# Shaping a minibinder against a DUF3467 domain-containing protein

A tryptophan, the only one in the target sequence, sits in a loop of this DUF3467 domain-containing protein from Pseudomonadota. Its intended partner is a 75-residue minibinder. Nothing here is measured at the bench: structures and binding effects are all computed.

Target: MGDGMANGKAEKGSSETITAGQTQPPVRLNTANLKSTYCNVCNATSTREEVVLNFGINQNWDLHQRDLEIELHHRIILSPFAAKRLQELITKLIQEYENRHGELR

Starting binder: DPVRVVYYIFMDLLTEEQVAAIIDASRRYAERRRGSLTVEGFDPDDDRAGPVTIRYVSPDGRLVIIITLRREAAQ

The predicted pose of the binder on its target:
């Protein structure tokens, strides 16, 4: 009987639906394993085959002691096609934000 | 036909001191590597200043580093 409880840690992820409003999306998002991380630094590069995003935080205060050090915590690798869809998504999101709250500088 | 690598970096919530330090470090880097450096958006006459953009290009054009720096929001 190999379906031990450690392997049963495949949580029935939350059936929590991330929905902003009264309409239900056709897809449910499982957020049981979602982690939240604040980042104020992003490094991005690409090859023909991949777009690579590294996210992190700049918290090094001691400019007298050493050069600025940036901690990169997460690497996200996308196909160029997926990166294109991400670009479209963020562009629309920011446009809606600016329409409501004013231009971001 | 050379391969071109572009690194994009943004940094947010920076103090004026940190921005100045990063610009200075970028100038030293470009001097050591004999590449070209441009700095845009640093205007001492415009204290509403938007992001500062630093662009480094290596001598052979194969490496481009673009750094966008945003300062903390003013009071």
């Amino acid at each position: 009987m190999g379906d031990g409880m450690a392997n049963g840690k495949a949580e029935k992820g939350s059936s929590e639906t991330i929905t902003a409003g009264q309409t239900q999306p056709p897809v449910r998002l499982n957020t049981a394993n979602l982690k939240s991380t604040y980042c104020n630094v992003c490094n991005a590069t690409s090859t023909r085959e991949e777009v690579v995003l590294n996210f992190g935080i700049n918290q090094n205060w001691d400019l007298h002691q050493r050069d600025l050090e940036i901690e990169l915590h997460h690497r996200i690798i996308l196909s160029p096609f997926a990166a294109k869809r991400l670009q479209e998504l963020i562009t629309k999101l920011i446009q809606e934000y600016e329409n409501r709250h004013g231009e971001l500088r | 036909d050379p391969v071109r690598v572009v690194y994009y970096i943004f940094m947010d919530l920076l103090t004026e001191e940190q921005v100045a330090a990063i610009i200075d470090a970028s100038r030293r880097y470009a001097e050591r590597r004999r590449g070209s450096l441009t700095v845009e958006g640093f205007d001492p006459d415009d204290d509403r200043a938007g992001p500062v953009t630093i662009r480094y290009v290596s001598p052979d054009g194969r490496l481009v580093i673009i750094i966008t720096l945003r300062r903390e929001a003013a009071q």

Each step makes one or more replacements in the running best binder, and they carry forward only if the prediction improves.

## The first helix and first strand

Upon E17→R, the complex is predicted to form about as readily as before. This reverses a charge on the binder's first helix, but neither version can be placed reliably on the target, so there are no contacts to interpret. The starting design stays.

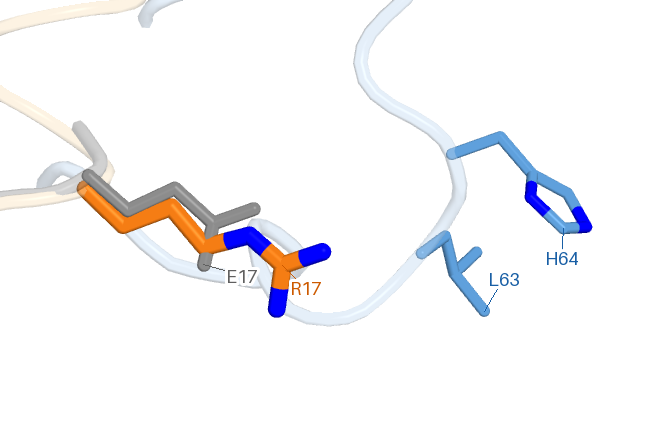
E17→R near target L63 and H64, with the old side chain gray, the new one orange and target residues blue. These views use one predicted model apiece and draw its polar contacts as dashes; some don't hold up in repeat predictions, and the text doesn't count them.

The calculations indicate that L13→F with I22→T is roughly neutral toward complex formation. With a larger loop residue and a more polar helix residue, the binder still has no well-defined placement, and neither replacement is kept.

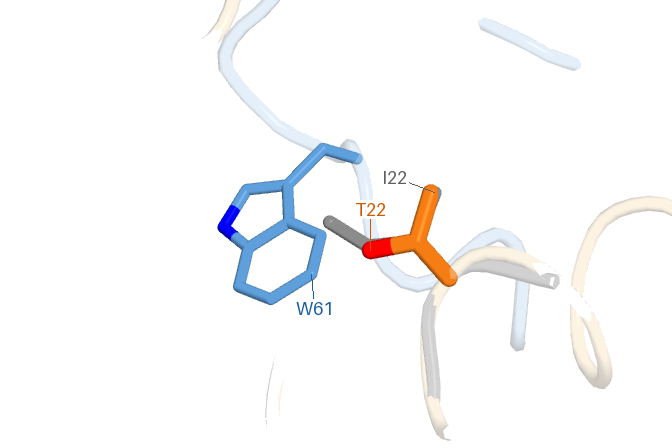
I22→T beside target W61, with the old binder superimposed on the new pose.

For Y7→T, predicted binding is higher. The binder now takes up a definite position, with T7 in its first strand making a main-chain hydrogen bond to target A44, as paired β-strands do. Threonine suits a strand, but tyrosine has the same backbone groups, so the bond alone does not explain the gain. T7 carries forward.

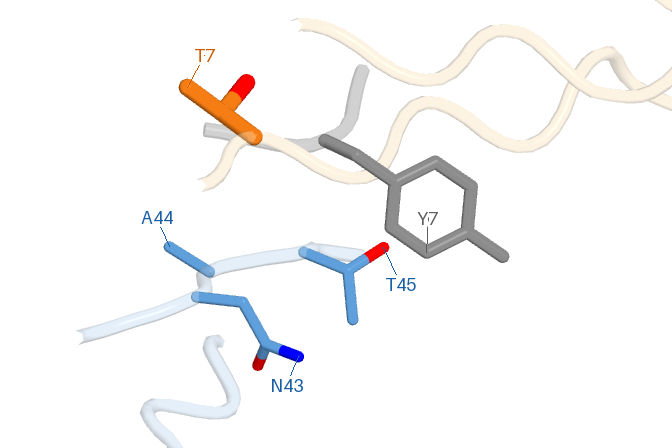
Y7→T alongside target N43, A44 and T45.

Swapped into the running best, Y8→W and A21→Y boost predicted binding, and both stay. Binder W8 gives up the tyrosine's hydrogen bond to target N43 but still lies against N43 and I70, and now reaches V41 and L72. On the helix, A21 only grazes target L63, whereas Y21 rests against W61, L63 and L68 and hydrogen-bonds to the backbone of Q65 and D67. Either larger ring could help by burying more nonpolar surface, even though binder F10 loses target V41.

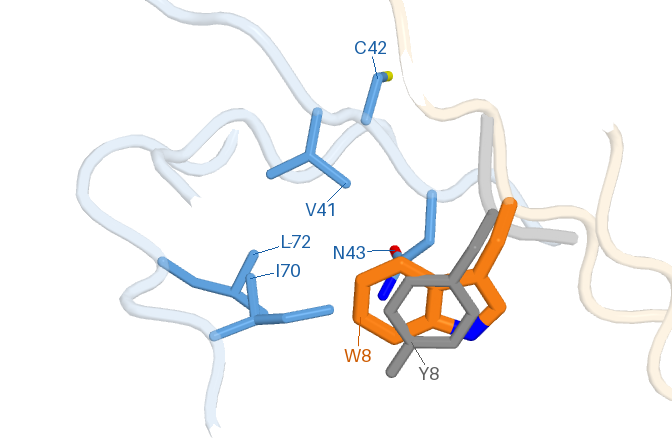
Y8→W among target V41, C42, N43, I70 and L72.

## The charged rim

Following R32→E, predicted binding is essentially unaltered, and the running best stands. Binder R32 only brushes target D67 and the glutamate finds no lasting partner, so there seems little to gain or lose.

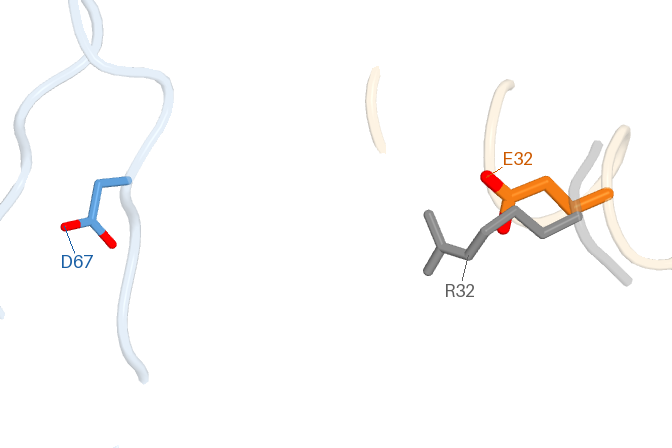
R32→E near target D67.

Predicted affinity for A25→V together with R32→E is improved, and the pair is kept. Binder V25 lightly touches target R66 and L68, where alanine has no stable contact, and E32 now forms a salt bridge with R66. Since R32→E alone is neutral, the valine appears to matter, either directly or by helping that ion pair form.

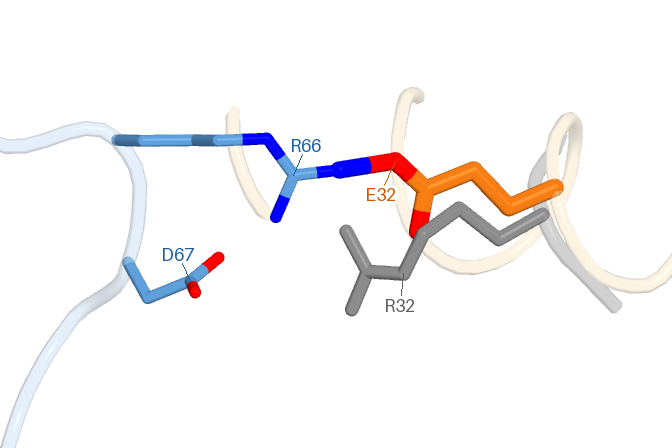
R32→E with target R66 and D67.

Upon R4→L, L14→I, E17→F and R48→L, the modelled complex forms far less readily, and the set is dropped. Locally little changes: binder positions 4, 14 and 17 still meet target T45, W61 and L63 respectively, and 48 stays unengaged. The losses lie elsewhere, as binder I9 leaves target C42, Y21 leaves target W61 and the E32 salt bridge breaks. That suggests a shifted fit, with no single culprit identifiable.

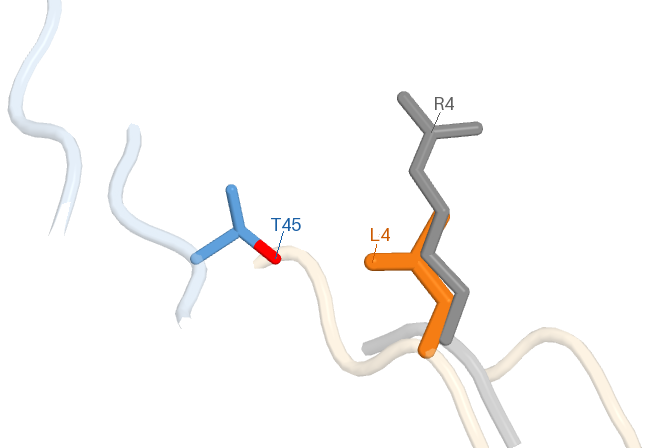
R4→L next to target T45.

## The paired strand and nearby loops

The calculations indicate that M11→H, E17→M, R48→W and R70→E together strongly disfavor the complex. In the running best, which stays, binder M11 lies against target N40, V41, C42 and F55, E17 against L63, and R70 against R105. The variant cannot be placed with any certainty, so losing methionine's nonpolar packing is only one possible cause.

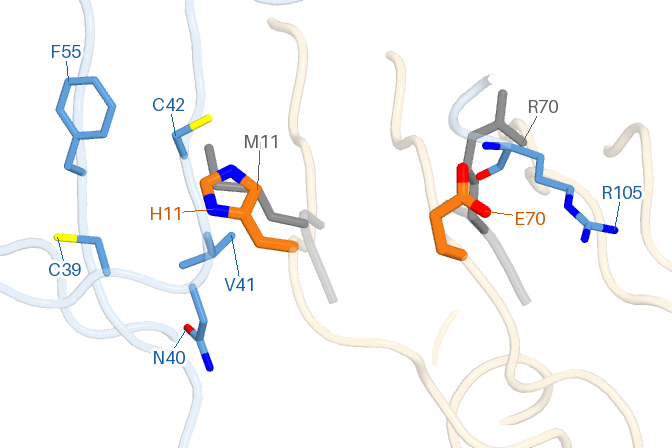
M11→H and R70→E with target C39 through C42, F55 and R105.

For M11→F alone, predicted binding is lower, so methionine stays. Phenylalanine keeps the main-chain bond to target N40 and the same packing partners, but other contacts rearrange. Binder D12 stops packing against target N40, F10 trades target I70 for V41, and Y21 moves a hydrogen bond from target Q65 to R66. A rigid ring probably fits here less comfortably than a flexible chain.

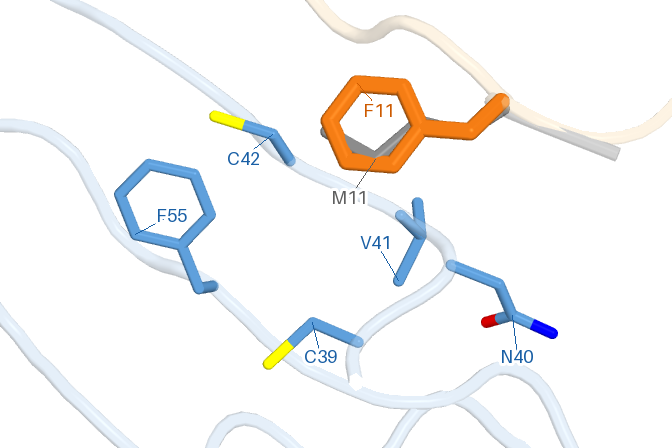
M11→F against target N40, V41, C42 and F55.

Introduced into the running best, W8→H and M11→H severely impair predicted binding and are discarded. Binder H8 retains only target N43, losing V41, I70 and L72, while H11 no longer reaches target F55. The main-chain bond to target N40 survives, which points to lost hydrophobic packing at one or both positions.

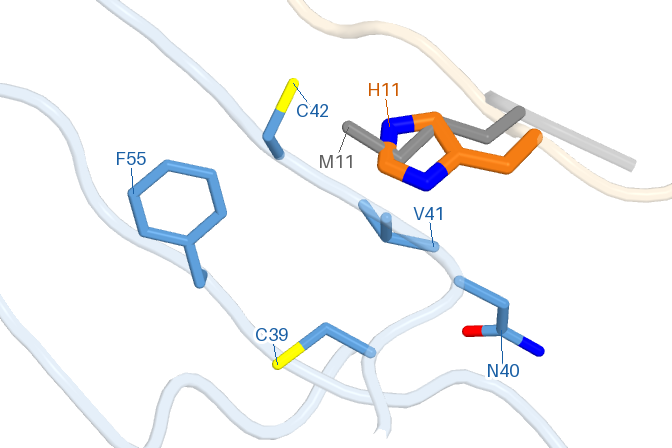
M11→H beside target N40, V41, C42 and F55.

Following T7→F, M11→R, Y21→F and E32→D, predicted binding is sharply reduced, and none is kept. Binder F7 preserves strand pairing but lacks threonine's additional bond to target A44. R11 hydrogen-bonds to target Y38 but abandons V41, C42 and F55. Without a hydroxyl, F21 loses the bonds to the target's Q65 and D67 backbone, and the shorter D32 makes no salt bridge. Any of these could contribute.

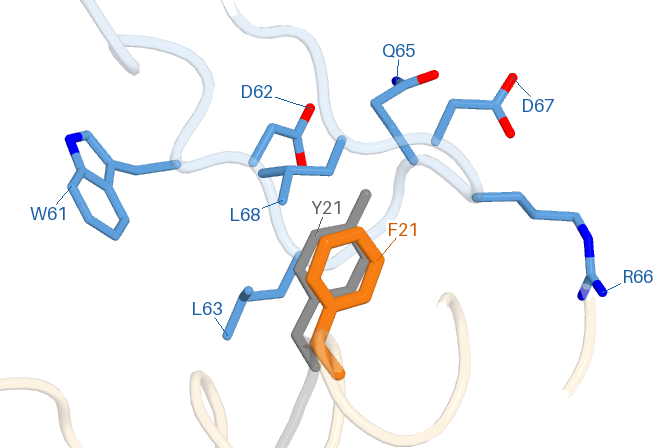
Y21→F against the target loop from W61 to L68.

Expected affinity for R4→Y with R70→Q is badly compromised, so both arginines remain. Binder position 4 loses its faint touch on target T45, and Q70 only skims target R105, against which R70 packs. These small changes do not readily explain so large a drop, though the loss of positive charge may play a part.

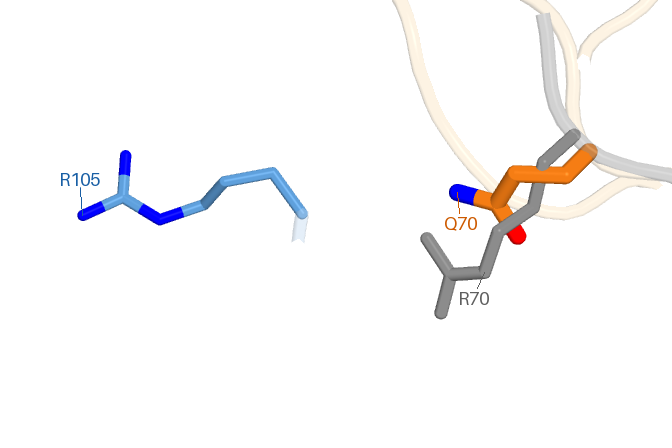
R70→Q near target R105.

Upon V5→K and M11→I, the complex is predicted to form far less readily, and the pair is set aside. Beforehand, the backbone of binder V5 bonds to target T45 and that of M11 to target N40, at opposite ends of the paired segment. Afterwards no reliable placement emerges. A new charge at one end or β-branching at the other might unsettle the pairing.

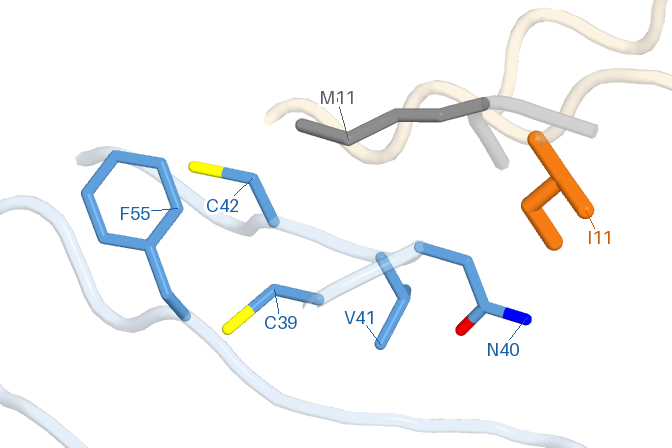
M11→I with target C39 through C42 and F55, the variant overlaid on the earlier design's pose.

The calculations indicate that T7→Y, I9→V, I22→V and A49→P together favor the complex, and all four carry forward. Binder Y7 keeps the main-chain bond to target A44 while losing threonine's extra one, so threonine is dispensable in this background. The smaller V9 and V22 still meet target C42 and W61 respectively, and P49 stays clear of the target. The contacts do not explain the gain; a snugger fit or a stiffer loop is conceivable.

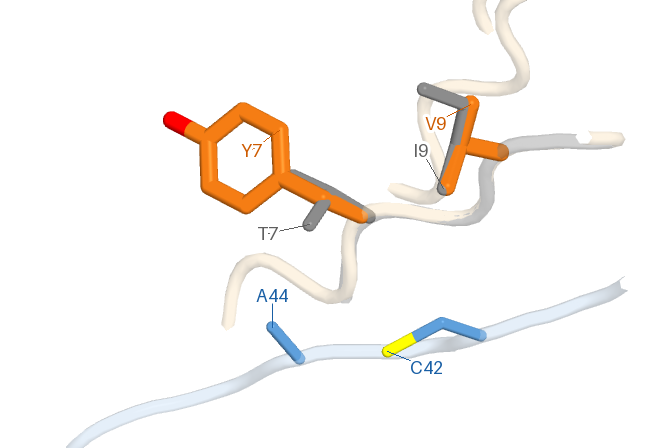
I9→V and T7→Y opposite target C42 and A44.

## The target's tryptophan loop and hydrophobic patch

For W8→F with Y21→R, predicted binding is lower, and the running best holds. The smaller ring of binder F8 misses target L72. R21 still lies against target W61 and L68 and bonds to the backbone of D62 and Q65, but loses L63. A new salt bridge from binder R28 to target D67 apparently does not compensate.

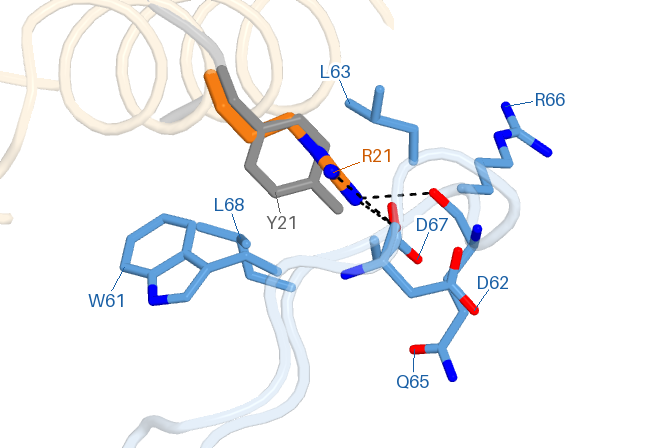
Y21→R with target residues W61 through L68.

Placed in the running best, Y21→L, L69→M, R70→V and E72→P weaken predicted binding and are not retained. Binder L21 packs broadly along the target loop but cannot supply tyrosine's hydrogen bonds, and V70 scarcely reaches target R105. Either loss may outweigh a new salt bridge between binder D24 and target R66. Binder positions 69 and 72 have no persistent contact before or after.

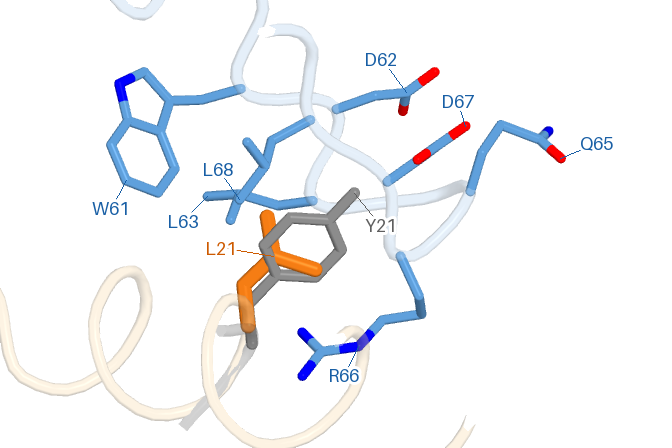
Y21→L along the target loop spanning W61 to L68.

Following Y7→H and Y21→R, modelled binding is reduced, so both tyrosines stay. Binder H7 maintains the main-chain bond to target A44. R21 again bonds to the loop backbone, but loses target W61 and L63, while binder F10 loses target L68. Poorer packing on this loop is the likelier explanation, although arginine is never tested alone.

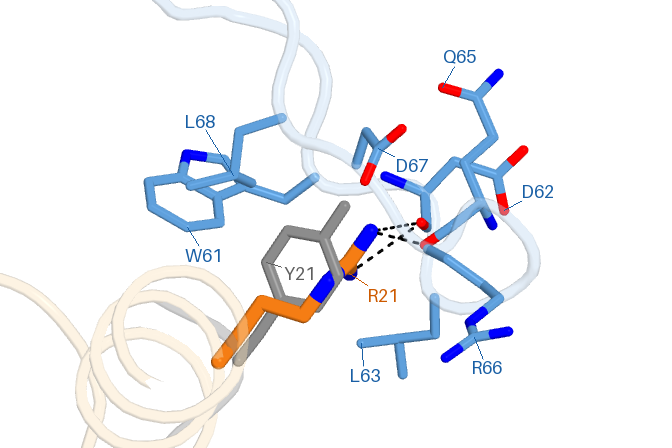
Y21→R amid target W61, D62, L63, Q65 and L68.

Computed affinity for W8→V, E17→A, V22→I and V25→A is heavily compromised, and the set is rejected. Binder V8 only grazes the target strand and falls short of I70 and L72. A17 nearly lets go of target L63 and A25 loses target L68, though I22 picks it up. Removing the indole is the most conspicuous loss, but may not be the whole cause.

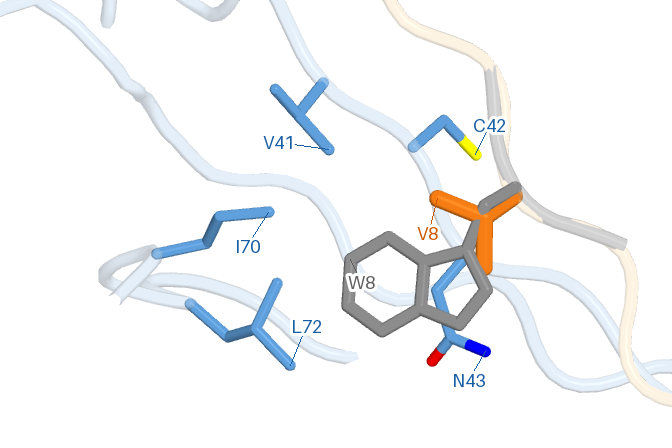
W8→V facing target V41, C42, N43, I70 and L72.

Upon W8→S and R28→W, the complex is expected to form less readily, and neither is adopted. Binder S8 touches target N43 but none of the indole's hydrophobic partners. W28 still leans on target R66 and removes a close approach of like charges, yet forfeits the hydrogen bond to that residue's backbone. Both replacements may cost something.

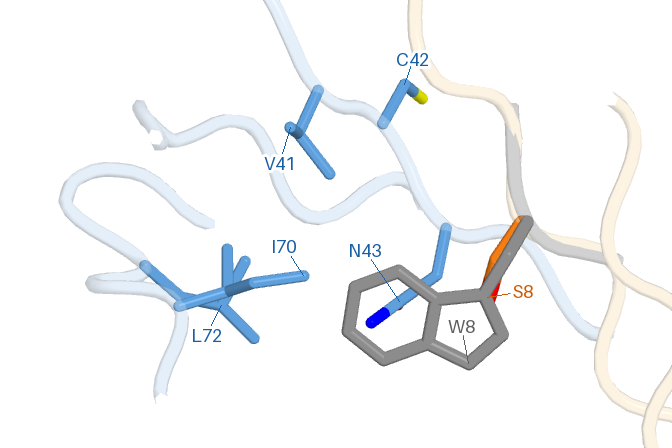
W8→S with target V41, C42, N43, I70 and L72.

## The interface as a whole

The best design overall comes from the step combining T7→Y, I9→V, I22→V and A49→P, and is predicted to bind far better than the start. Its net replacements are Y8→W, I9→V, A21→Y, I22→V, A25→V, R32→E and A49→P.

Final binder: DPVRVVYWVFMDLLTEEQVAYVIDVSRRYAEERRGSLTVEGFDPDDDRPGPVTIRYVSPDGRLVIIITLRREAAQ

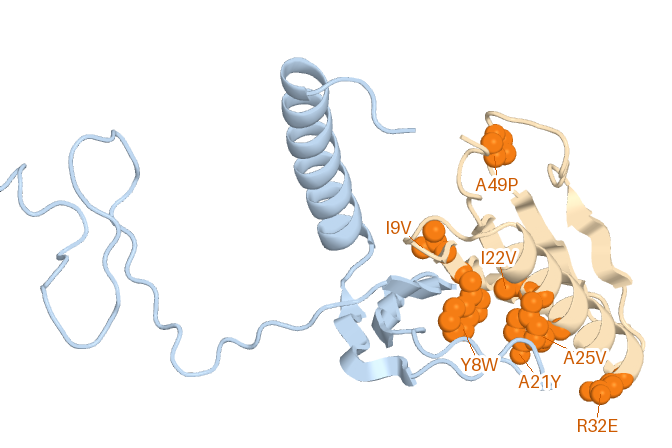
The final complex, with the target pale blue, the binder pale orange and side chains that differ from the start as orange spheres.

The predictions favor a binder that pairs a strand with the target, using the backbone at positions 5, 7, 9 and 11 to bond to target T45, A44, C42 and N40. Tyrosine or threonine can serve at 7, depending on context, and valine or isoleucine at 9. Binder position 8 does best with tryptophan, which spans target V41, I70 and L72, and position 11 with flexible, nonpolar methionine reaching target F55.

On the target's W61 loop, the models favor tyrosine at binder position 21, combining ring packing with hydrogen bonds to the loop backbone, while binder F10, L14, Q18 and V22 gather around W61. Binder V25 and E32 help as a pair, though neither is a firm contact in the final model. Binder R4 and R70 seem worth keeping, for less clear reasons.

The predictions argue against a rigid ring at binder position 11. Less directly, because the evidence comes from combined replacements, they also disfavor polar or β-branched residues there, smaller side chains at 8, and any residue at 21 that sacrifices packing or hydrogen bonding, even when a new salt bridge appears at the rim.